# Swapping side chains on a minibinder for an IclR family regulator

The target is an IclR family transcriptional regulator from the bacterium Pelistega, and the sequence used here may be just one domain of it. The site is a mostly helical surface, which a 65-residue minibinder meets with its β-strands and a loop.

Target sequence: MKNTIDSLAQALNLLQIIAENPNTGLSELARLSQLNKSRAYRMLCTLEEHNYVVQQTDFSYRLGHELLVLGQLAKSHSHWLTIAEAVIDPLVNEFNENLQIRIRENLEIVQVWRRVSSQPLQVRSEIGNRRLLGAGAAGKILLAFAPTPIQLEFLSTKTPTQVAILKEHITQIKHQGFYVSKGELTEGVCAIALPLYDMKKECIACLSLSAPINRMPEERIQQILQRLQEVSNECFIRLGGLNP

Starting binder: SRRLRLVLVFSWDDDDDADFDPSAEGITLRILSTTTDDDGTTTIHVAATTPSGNLKLLIFQLEDD

Co-folded model of the target and the binder:
Amino acid sequence: MKNTIDSLAQALNLLQIIAENPNTGLSELARLSQLNKSRAYRMLCTLEEHNYVVQQTDFSYRLGHELLVLGQLAKSHSHWLTIAEAVIDPLVNEFNENLQIRIRENLEIVQVWRRVSSQPLQVRSEIGNRRLLGAGAAGKILLAFAPTPIQLEFLSTKTPTQVAILKEHITQIKHQGFYVSKGELTEGVCAIALPLYDMKKECIACLSLSAPINRMPEERIQQILQRLQEVSNECFIRLGGLNP
Amino acid sequence: SRRLRLVLVFSWDDDDDADFDPSAEGITLRILSTTTDDDGTTTIHVAATTPSGNLKLLIFQLEDD
């Protein structure tokens, strides 16, 4: 027996579509959500009543301020993220490169934290961006440390060639505890990624630093890697992990 | 008739994949997916559980005899 409510799921999906397509009108939202206009309209009215969306003067829709309030509250409920921010904060000024934290949600990764450098040329990323698991350095870290059922589901759609390559990446990451990417996802970008662990030594997030390759000679990569490893270990200890 | 050819074994541990026999006694198999690409090649992803409880991913491709 199904334990979910279909109409609630449809309304949450519509909310997500508005998040990804701001300033979009009823007819297009109905099309994108695969709802008839009458049904989409009633769901939009409900979402408006709760301040999750706002209809603008041109009759388009955007996210409402209640979601900002709920997001701030959700962040305050996340003890691990609060600790991670405090431990990572000194690195922001030390290297002056962009830092990100991503988490895994099923087969996707989501950026939940970032700090931007003062550099005029930057590697851009946005909080809330979603990518497929395995994408980029952070995606490879989160794949390598994902629970076996998730890894199996992920790999079950890949070609033999893709699985062979992914096996090499997973094996490397499990052995060394980090991944360095040079131009693999985005031409000219170097990324350094490693896991953040909870007290049970289970991976809860991925910390990464990204920068243009021309600012990342090998000696700097090693300096950054060492500091990221120290920060990851301090985060583990502060979360209640036992110092080995 | 057609035959399944084992093209890849992926293990989550350090077991020797080169000698793995999916027909061996005590192996439990579960089909995860079957897909056919634009060239007509059919690929089947299978989870294998050994008698010791170890998990492997097997990838088979369908061949003509």

The site runs from target T148 to K174, so any residue numbered 65 or lower belongs to the binder. All structures and outcomes here are computed, with no binding measurements behind them. At each step, a script makes one or more swaps in the template, the best design so far, and the variant is compared with it.

## Step 1: What does Q61Y do?

Result: Q61Y ranks worse, and the template stays. Binder Q61, on strand 4, only grazes target P160. With tyrosine there, the prediction finds no reliable pose. The ring may be too bulky for this edge, though so faint a contact explains little.

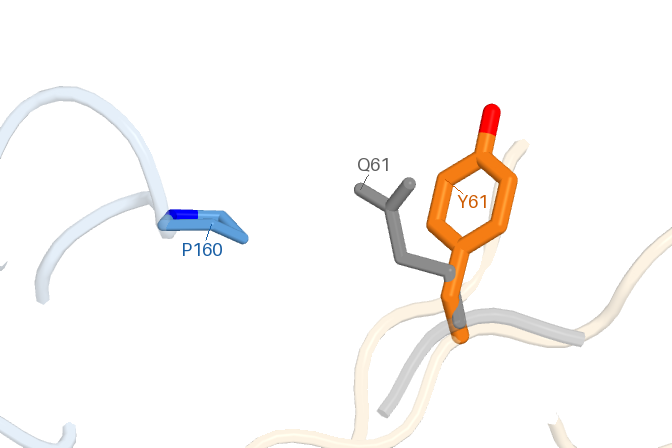
Q61Y beside target P160, with the old side chain in gray, the new one in orange and target residues in blue. Each close-up shows one of several predicted models, with close polar atoms joined by dashes; some don't hold up in repeat predictions, and the text doesn't count them.

## Step 2: How do F10M and D16N fare?

Result: F10M with D16N ranks about level and is not kept. On strand 1, methionine rests against target L155 and K167 just as phenylalanine does, suggesting that a flexible hydrophobic chain can stand in for the ring. Loop position 16 has no lasting target contact in either form, while binder W12 gains one with L155.

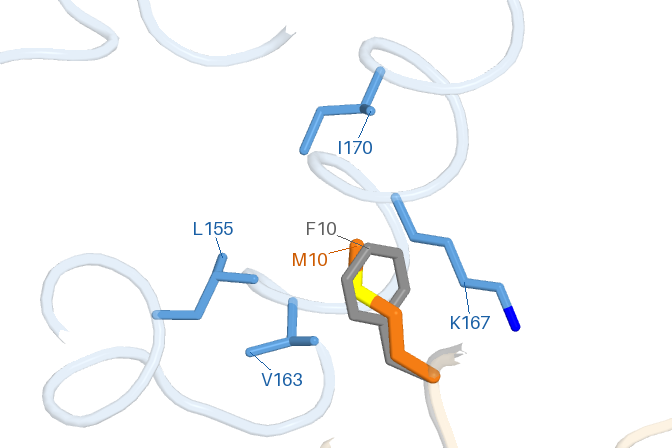
F10M with target L155, V163, K167 and I170.

## Step 3: What happens with F10M and L57E?

Result: F10M with L57E comes out behind in the prediction and is dropped. No dependable pose emerges. Since F10M is tolerated in step 2, suspicion falls on L57E. Binder L57, on strand 4, lies against target L152 and L155, where a charged carboxylate would probably lose water without finding a partner.

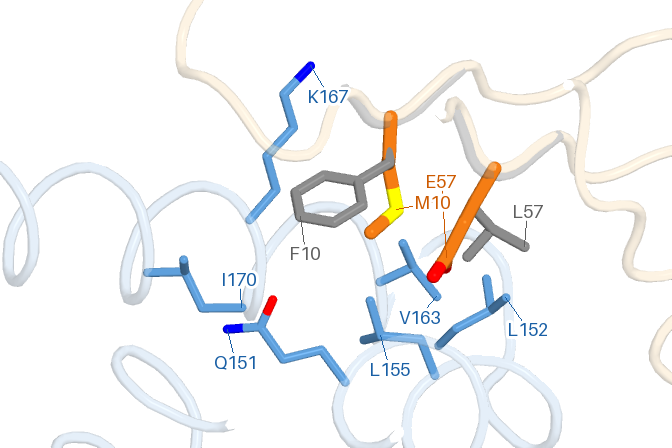
L57E and F10M laid onto the earlier pose, with target Q151, L152, L155, V163, K167 and I170.

## Step 4: What does H45R change?

Result: H45R leaves the ranking essentially unchanged, so histidine stays. From strand 3, H45 hydrogen-bonds to the backbone of target L155, S156 and K158. Arginine keeps the S156 and K158 bonds, loses the L155 bond and adds packing against T157. Both side chains can donate hydrogen bonds, which may be why they trade evenly.

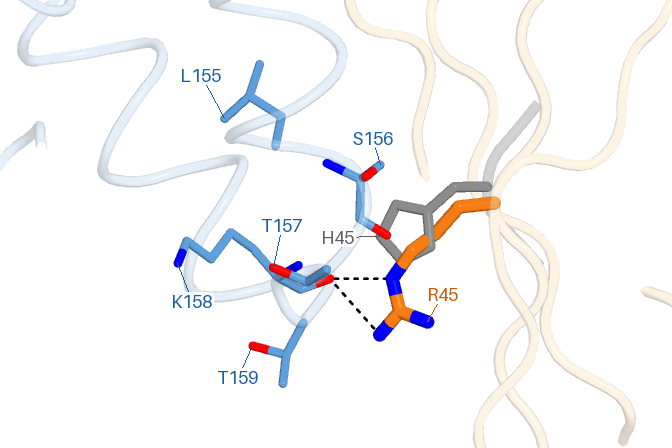
H45R with target L155 through T159.

## Step 5: What about F10D, S11E, W12Q and H45N?

Result: F10D, S11E, W12Q and H45N together rank far worse and are discarded. The variant has no trustworthy pose. In the template, F10 covers target L155 and K167, loop residue W12 covers T148, Q151 and L152, and S11 just brushes K167. Making both aromatics polar plausibly strips away hydrophobic packing, but the shorter donor at 45 could contribute too.

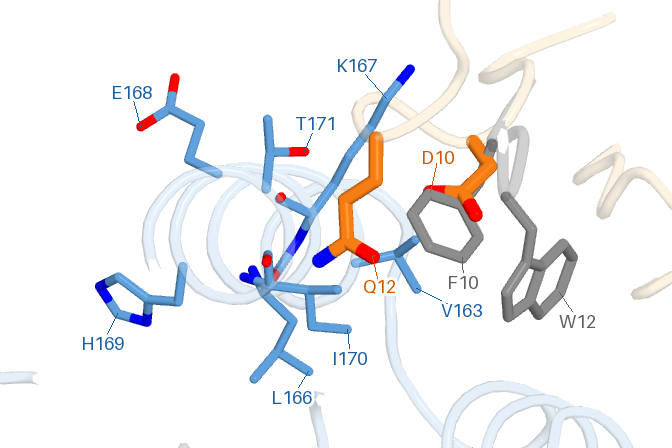
W12Q and F10D laid onto the earlier pose, with target V163 and L166 through T171.

## Step 6: Where do S33Y and I59T lead?

Result: S33Y with I59T is predicted to destabilize the complex sharply, and neither is kept. Binder S33, on strand 2, hydrogen-bonds to the backbone of target S156, while I59, on strand 4, meets P160 and V163. The variant cannot be placed with confidence. Tyrosine may crowd the backbone, or threonine may be too polar for its neighbors.

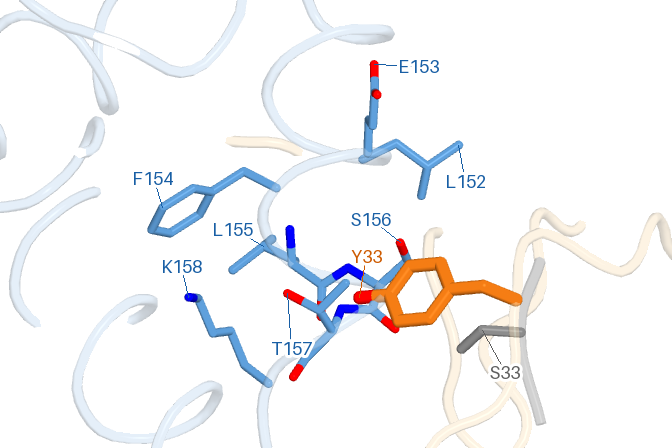
S33Y laid onto the earlier pose, with target L152 through K158.

## Step 7: How do F10N and L32V compare?

Result: F10N with L32V falls far behind in the prediction, leaving the template as it is. No reliable pose is found. Asparagine puts a polar amide where F10 meets target L155, and valine shortens the strand 2 side chain that reaches L152 and S156. Either could thin the hydrophobic contact.

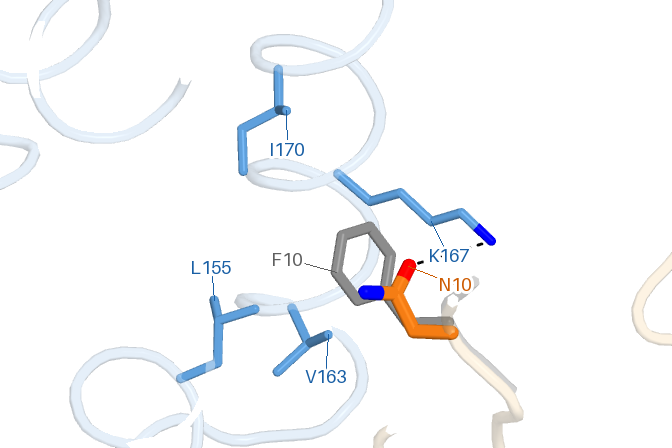
F10N with target L155, V163, K167 and I170.

## Step 8: What comes of V7L, W12Q, H45Y and I59E?

Result: V7L, W12Q, H45Y and I59E rank much worse and are set aside. The pose is uncertain, and no single swap can be blamed. V7L enlarges a contact with target P160, W12Q removes the ring over L152, and H45Y reshapes a backbone-binding side chain. I59E brings charge to nonpolar P160 and V163, a likely mismatch.

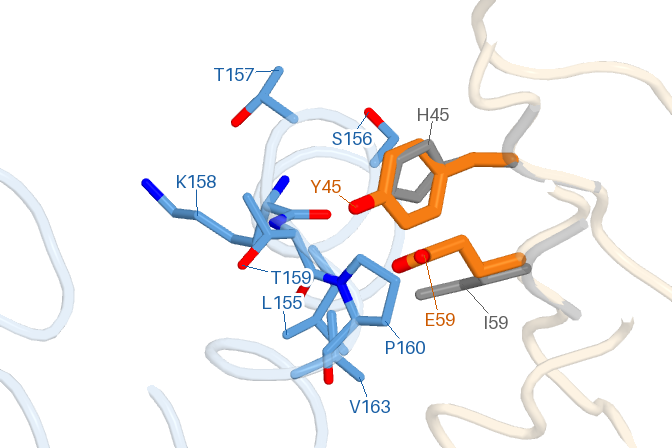
H45Y and I59E laid onto the earlier pose, with target L155 through P160 and V163.

## Step 9: What do W12M, D14Y, S33N and K56F do?

Result: W12M, D14Y, S33N and K56F rank better, and all enter the template. M12 still covers target T148 and L152 but gives up tryptophan's hydrogen bond to Q151. Loop position 14, previously without a steady contact, now supplies that bond through tyrosine, which also lies against Q151, I170 and K174.

N33 keeps the bond to the S156 backbone and adds packing there, while F56 stays off the target. Binder D16 also gains a salt bridge to target K167. The wider reach of Y14 is an appealing explanation, but it is not tested alone.

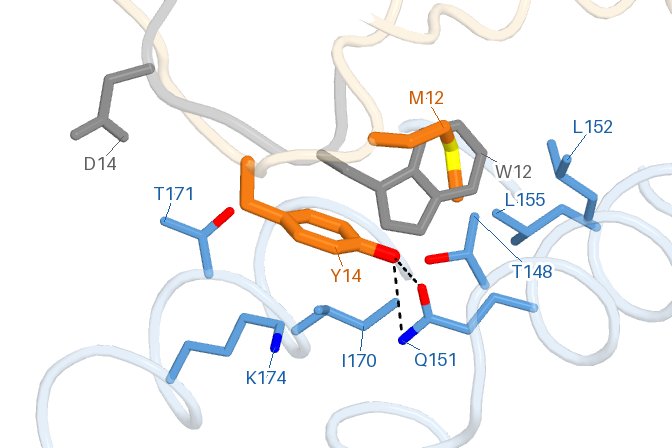
W12M and D14Y with target T148, Q151, L152, L155, I170, T171 and K174.

## Step 10: What is the effect of L8W?

Result: L8W comes out behind in the prediction, so leucine remains. On strand 1, L8 touches target V163 and A164, whereas tryptophan meets only P160. Binder F10 shifts from L155 to A164, and the D16 salt bridge disappears. Despite some new contacts, including a backbone hydrogen bond from binder S11 to K167, the large ring seems to push the strand into a poorer fit.

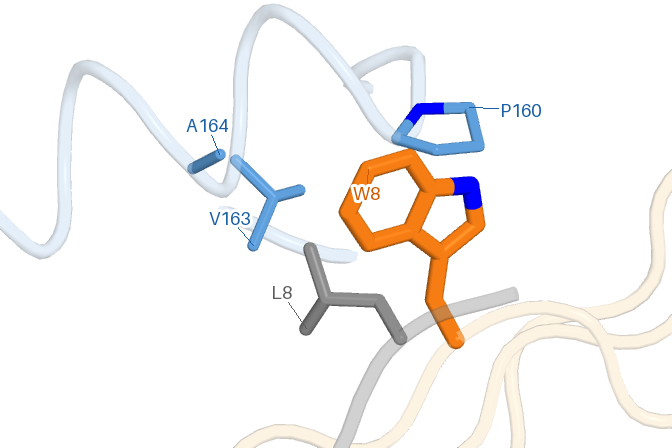
L8W with target P160, V163 and A164.

## Step 11: How do V7R, F10Y, N33H and Q61M fare?

Result: V7R, F10Y, N33H and Q61M rank far worse, and none is carried forward. The prediction settles on no pose. Positions 7 and 61 both sit near target P160, F10Y adds a hydroxyl near L155 and V163, and N33H puts a ring by the S156 backbone. Crowding or buried polarity could be responsible.

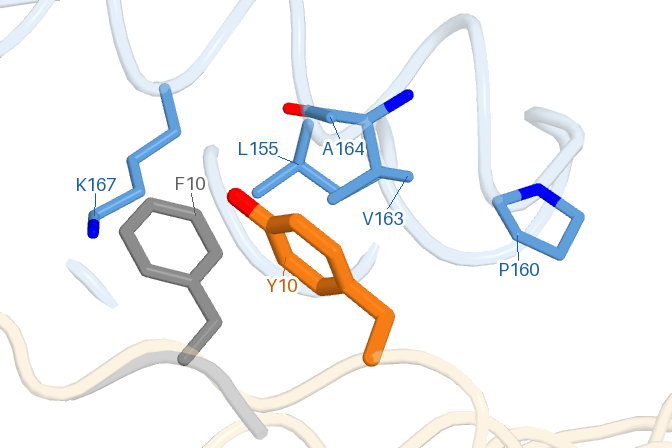
F10Y laid onto the earlier pose, with target L155, P160, V163, A164 and K167.

## Step 12: What happens with L8I and D15S?

Result: L8I with D15S is predicted to stabilize the complex, and the pair joins the template. I8 keeps target A164 and trades V163 for P160. Binder V9 regains a backbone hydrogen bond to K167, F10 moves from V163 to I170, and M12 reaches Q151, although the D16 salt bridge goes. Isoleucine's branched shape suits strands and may seat this one better. Loop position 15 makes no steady contact, but an indirect effect is possible.

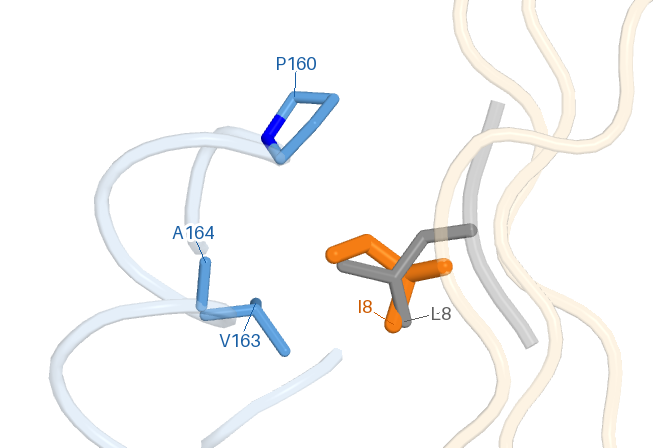
L8I with target P160, V163 and A164.

## Step 13: What does L55T change?

Result: L55T makes no real difference to the ranking and is not adopted. This strand 4 position switches its contact from target L152 to T148, and binder D17 forms a salt bridge with K167. The position appears to accept a small polar side chain.

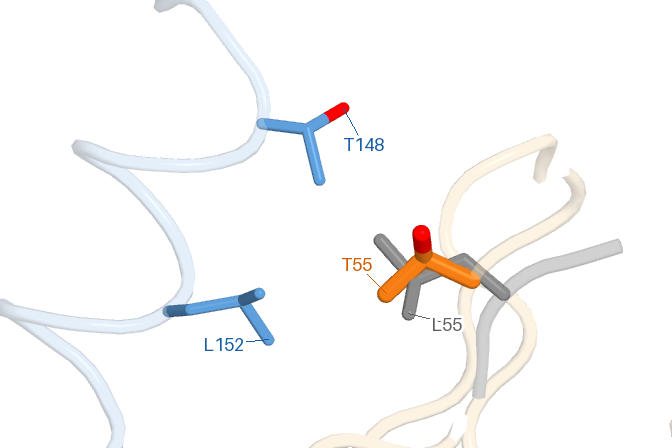
L55T with target T148 and L152.

## Step 14: What about L55I and I59V?

Result: L55I with I59V comes out ahead in the prediction and becomes the template. I55 moves from target L152 to T148, as threonine does. The smaller V59 still touches P160 and V163, and binder I8 now reaches V163 as well. Trimming position 59 may give I8 room, though the swaps are not separated.

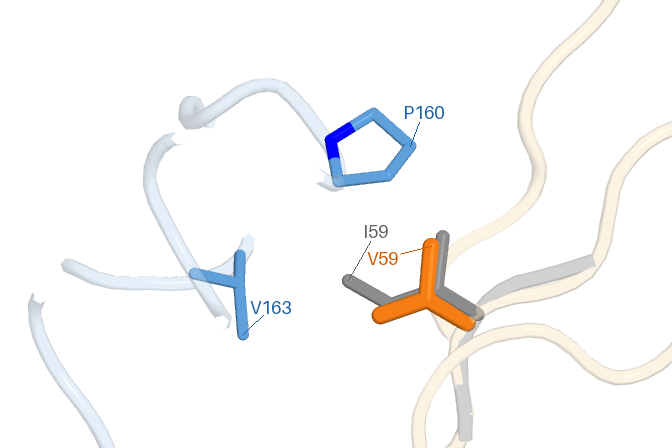
I59V with target P160 and V163.

## Step 15: Where do I8A, Y14D, N33S and H45R lead?

Result: I8A, Y14D, N33S and H45R rank far worse, so the template holds. No convincing pose remains. H45R is neutral in step 4, and serine is the original residue at 33. That makes the likelier causes the loss of I8 against target P160, V163 and A164, and of Y14 against Q151, I170 and K174.

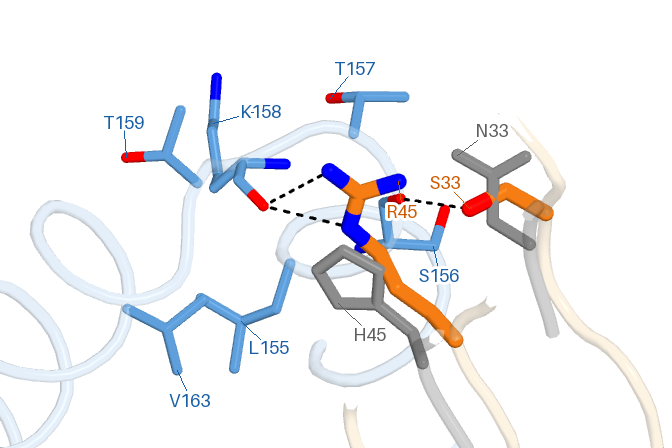
H45R and N33S with target L155 through T159 and V163.

## Step 16: How do I8A and I55K compare?

Result: I8A with I55K is predicted to destabilize the complex greatly, and both are dropped. K55 keeps the contact with target T148, but A8 scarcely reaches P160. Binder F10 leaves L155 for P160, V163 and A164, apparently filling the gap, and the V9 backbone bond to K167 is lost. This suggests alanine is too small, though the new charge may also cost something.

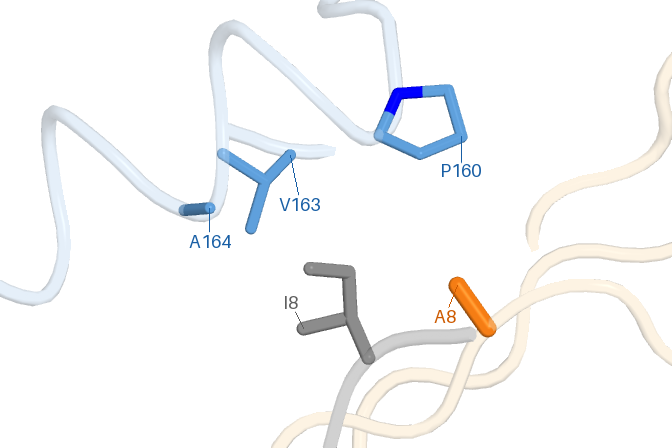
I8A with target P160, V163 and A164.

## Step 17: What comes of F10A, M12I, N33Y and A47M?

Result: F10A, M12I, N33Y and A47M land far behind in the prediction and are rejected. The variant lacks a credible pose. F10A removes the ring against target L155, K167 and I170, and M12I changes the shape over T148, Q151 and L152. N33Y and, on strand 3, A47M add bulk near S156 and L152 respectively. Both gaps and clashes are plausible.

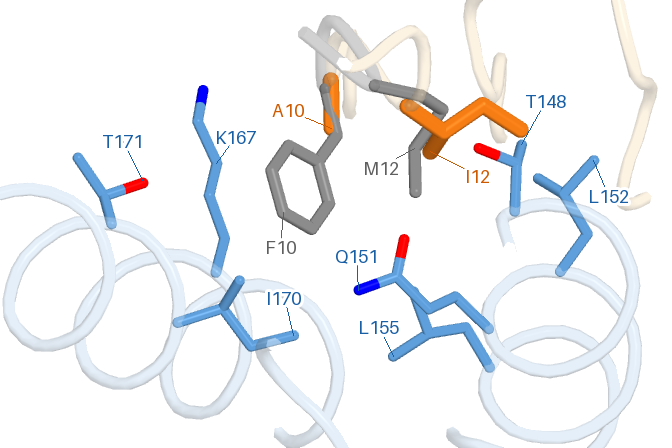
M12I and F10A laid onto the earlier pose, with target T148, Q151, L152, L155, K167, I170 and T171.

## Step 18: What does L57Y do?

Result: L57Y ranks better and is kept. Tyrosine retains leucine's contacts with target L152 and L155, extends to V163 and hydrogen-bonds to the backbone of L155 and S156. Binder F10 shifts from L155 to V163 and Y14 gains K167, while V7 and V9 lose their contacts. The gain belongs to this one swap, probably because the ring covers the hydrophobic surface while its hydroxyl finds backbone partners.

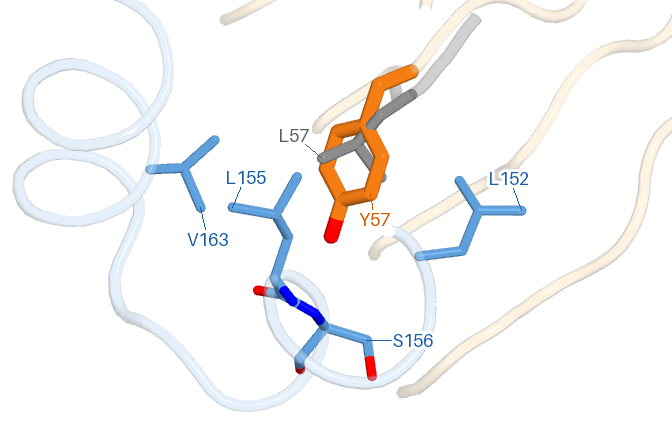
L57Y with target L152, L155, S156 and V163.

## The final design

The step 18 design is the best overall. It ranks far better than the start, with a confidently predicted interface, and carries L8I, W12M, D14Y, D15S, S33N, L55I, K56F, L57Y and I59V.

Final binder: SRRLRLVIVFSMDYSDDADFDPSAEGITLRILNTTTDDDGTTTIHVAATTPSGNIFYLVFQLEDD

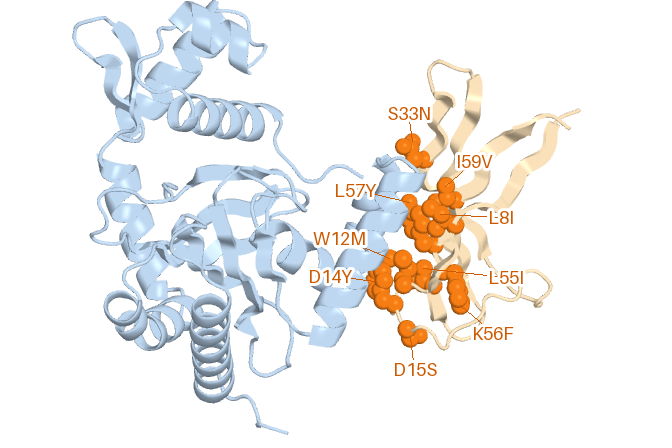
The final complex, with the target in pale blue, the binder in pale orange and side chains that differ from the start as orange spheres.

## What this target wants

The predictions favor hydrophobic cover over target L152, L155, P160 and V163. Binder position 57 has the clearest support, with tyrosine offering both packing and backbone hydrogen bonds. Position 8 does best with a medium, branched side chain such as isoleucine, and position 10 takes phenylalanine or methionine. M12, L32 and V59 complete the cover, with small contributions from T43 and A47.

Around that patch, the favored designs use Y14 to reach target Q151, K167, I170 and K174, and the donors N33 and H45 to meet the backbone at S156 and K158. Arginine also serves at 45. Salt bridges to K167 come and go without tracking the ranking.

The predictions disfavor tryptophan at 8 and tyrosine at 61. With less certainty, since these swaps come in groups, they also disfavor alanine at 8 or 10, aspartate or asparagine at 10, glutamine at 12, rings at 33, glutamate at 57 and polar side chains at 59.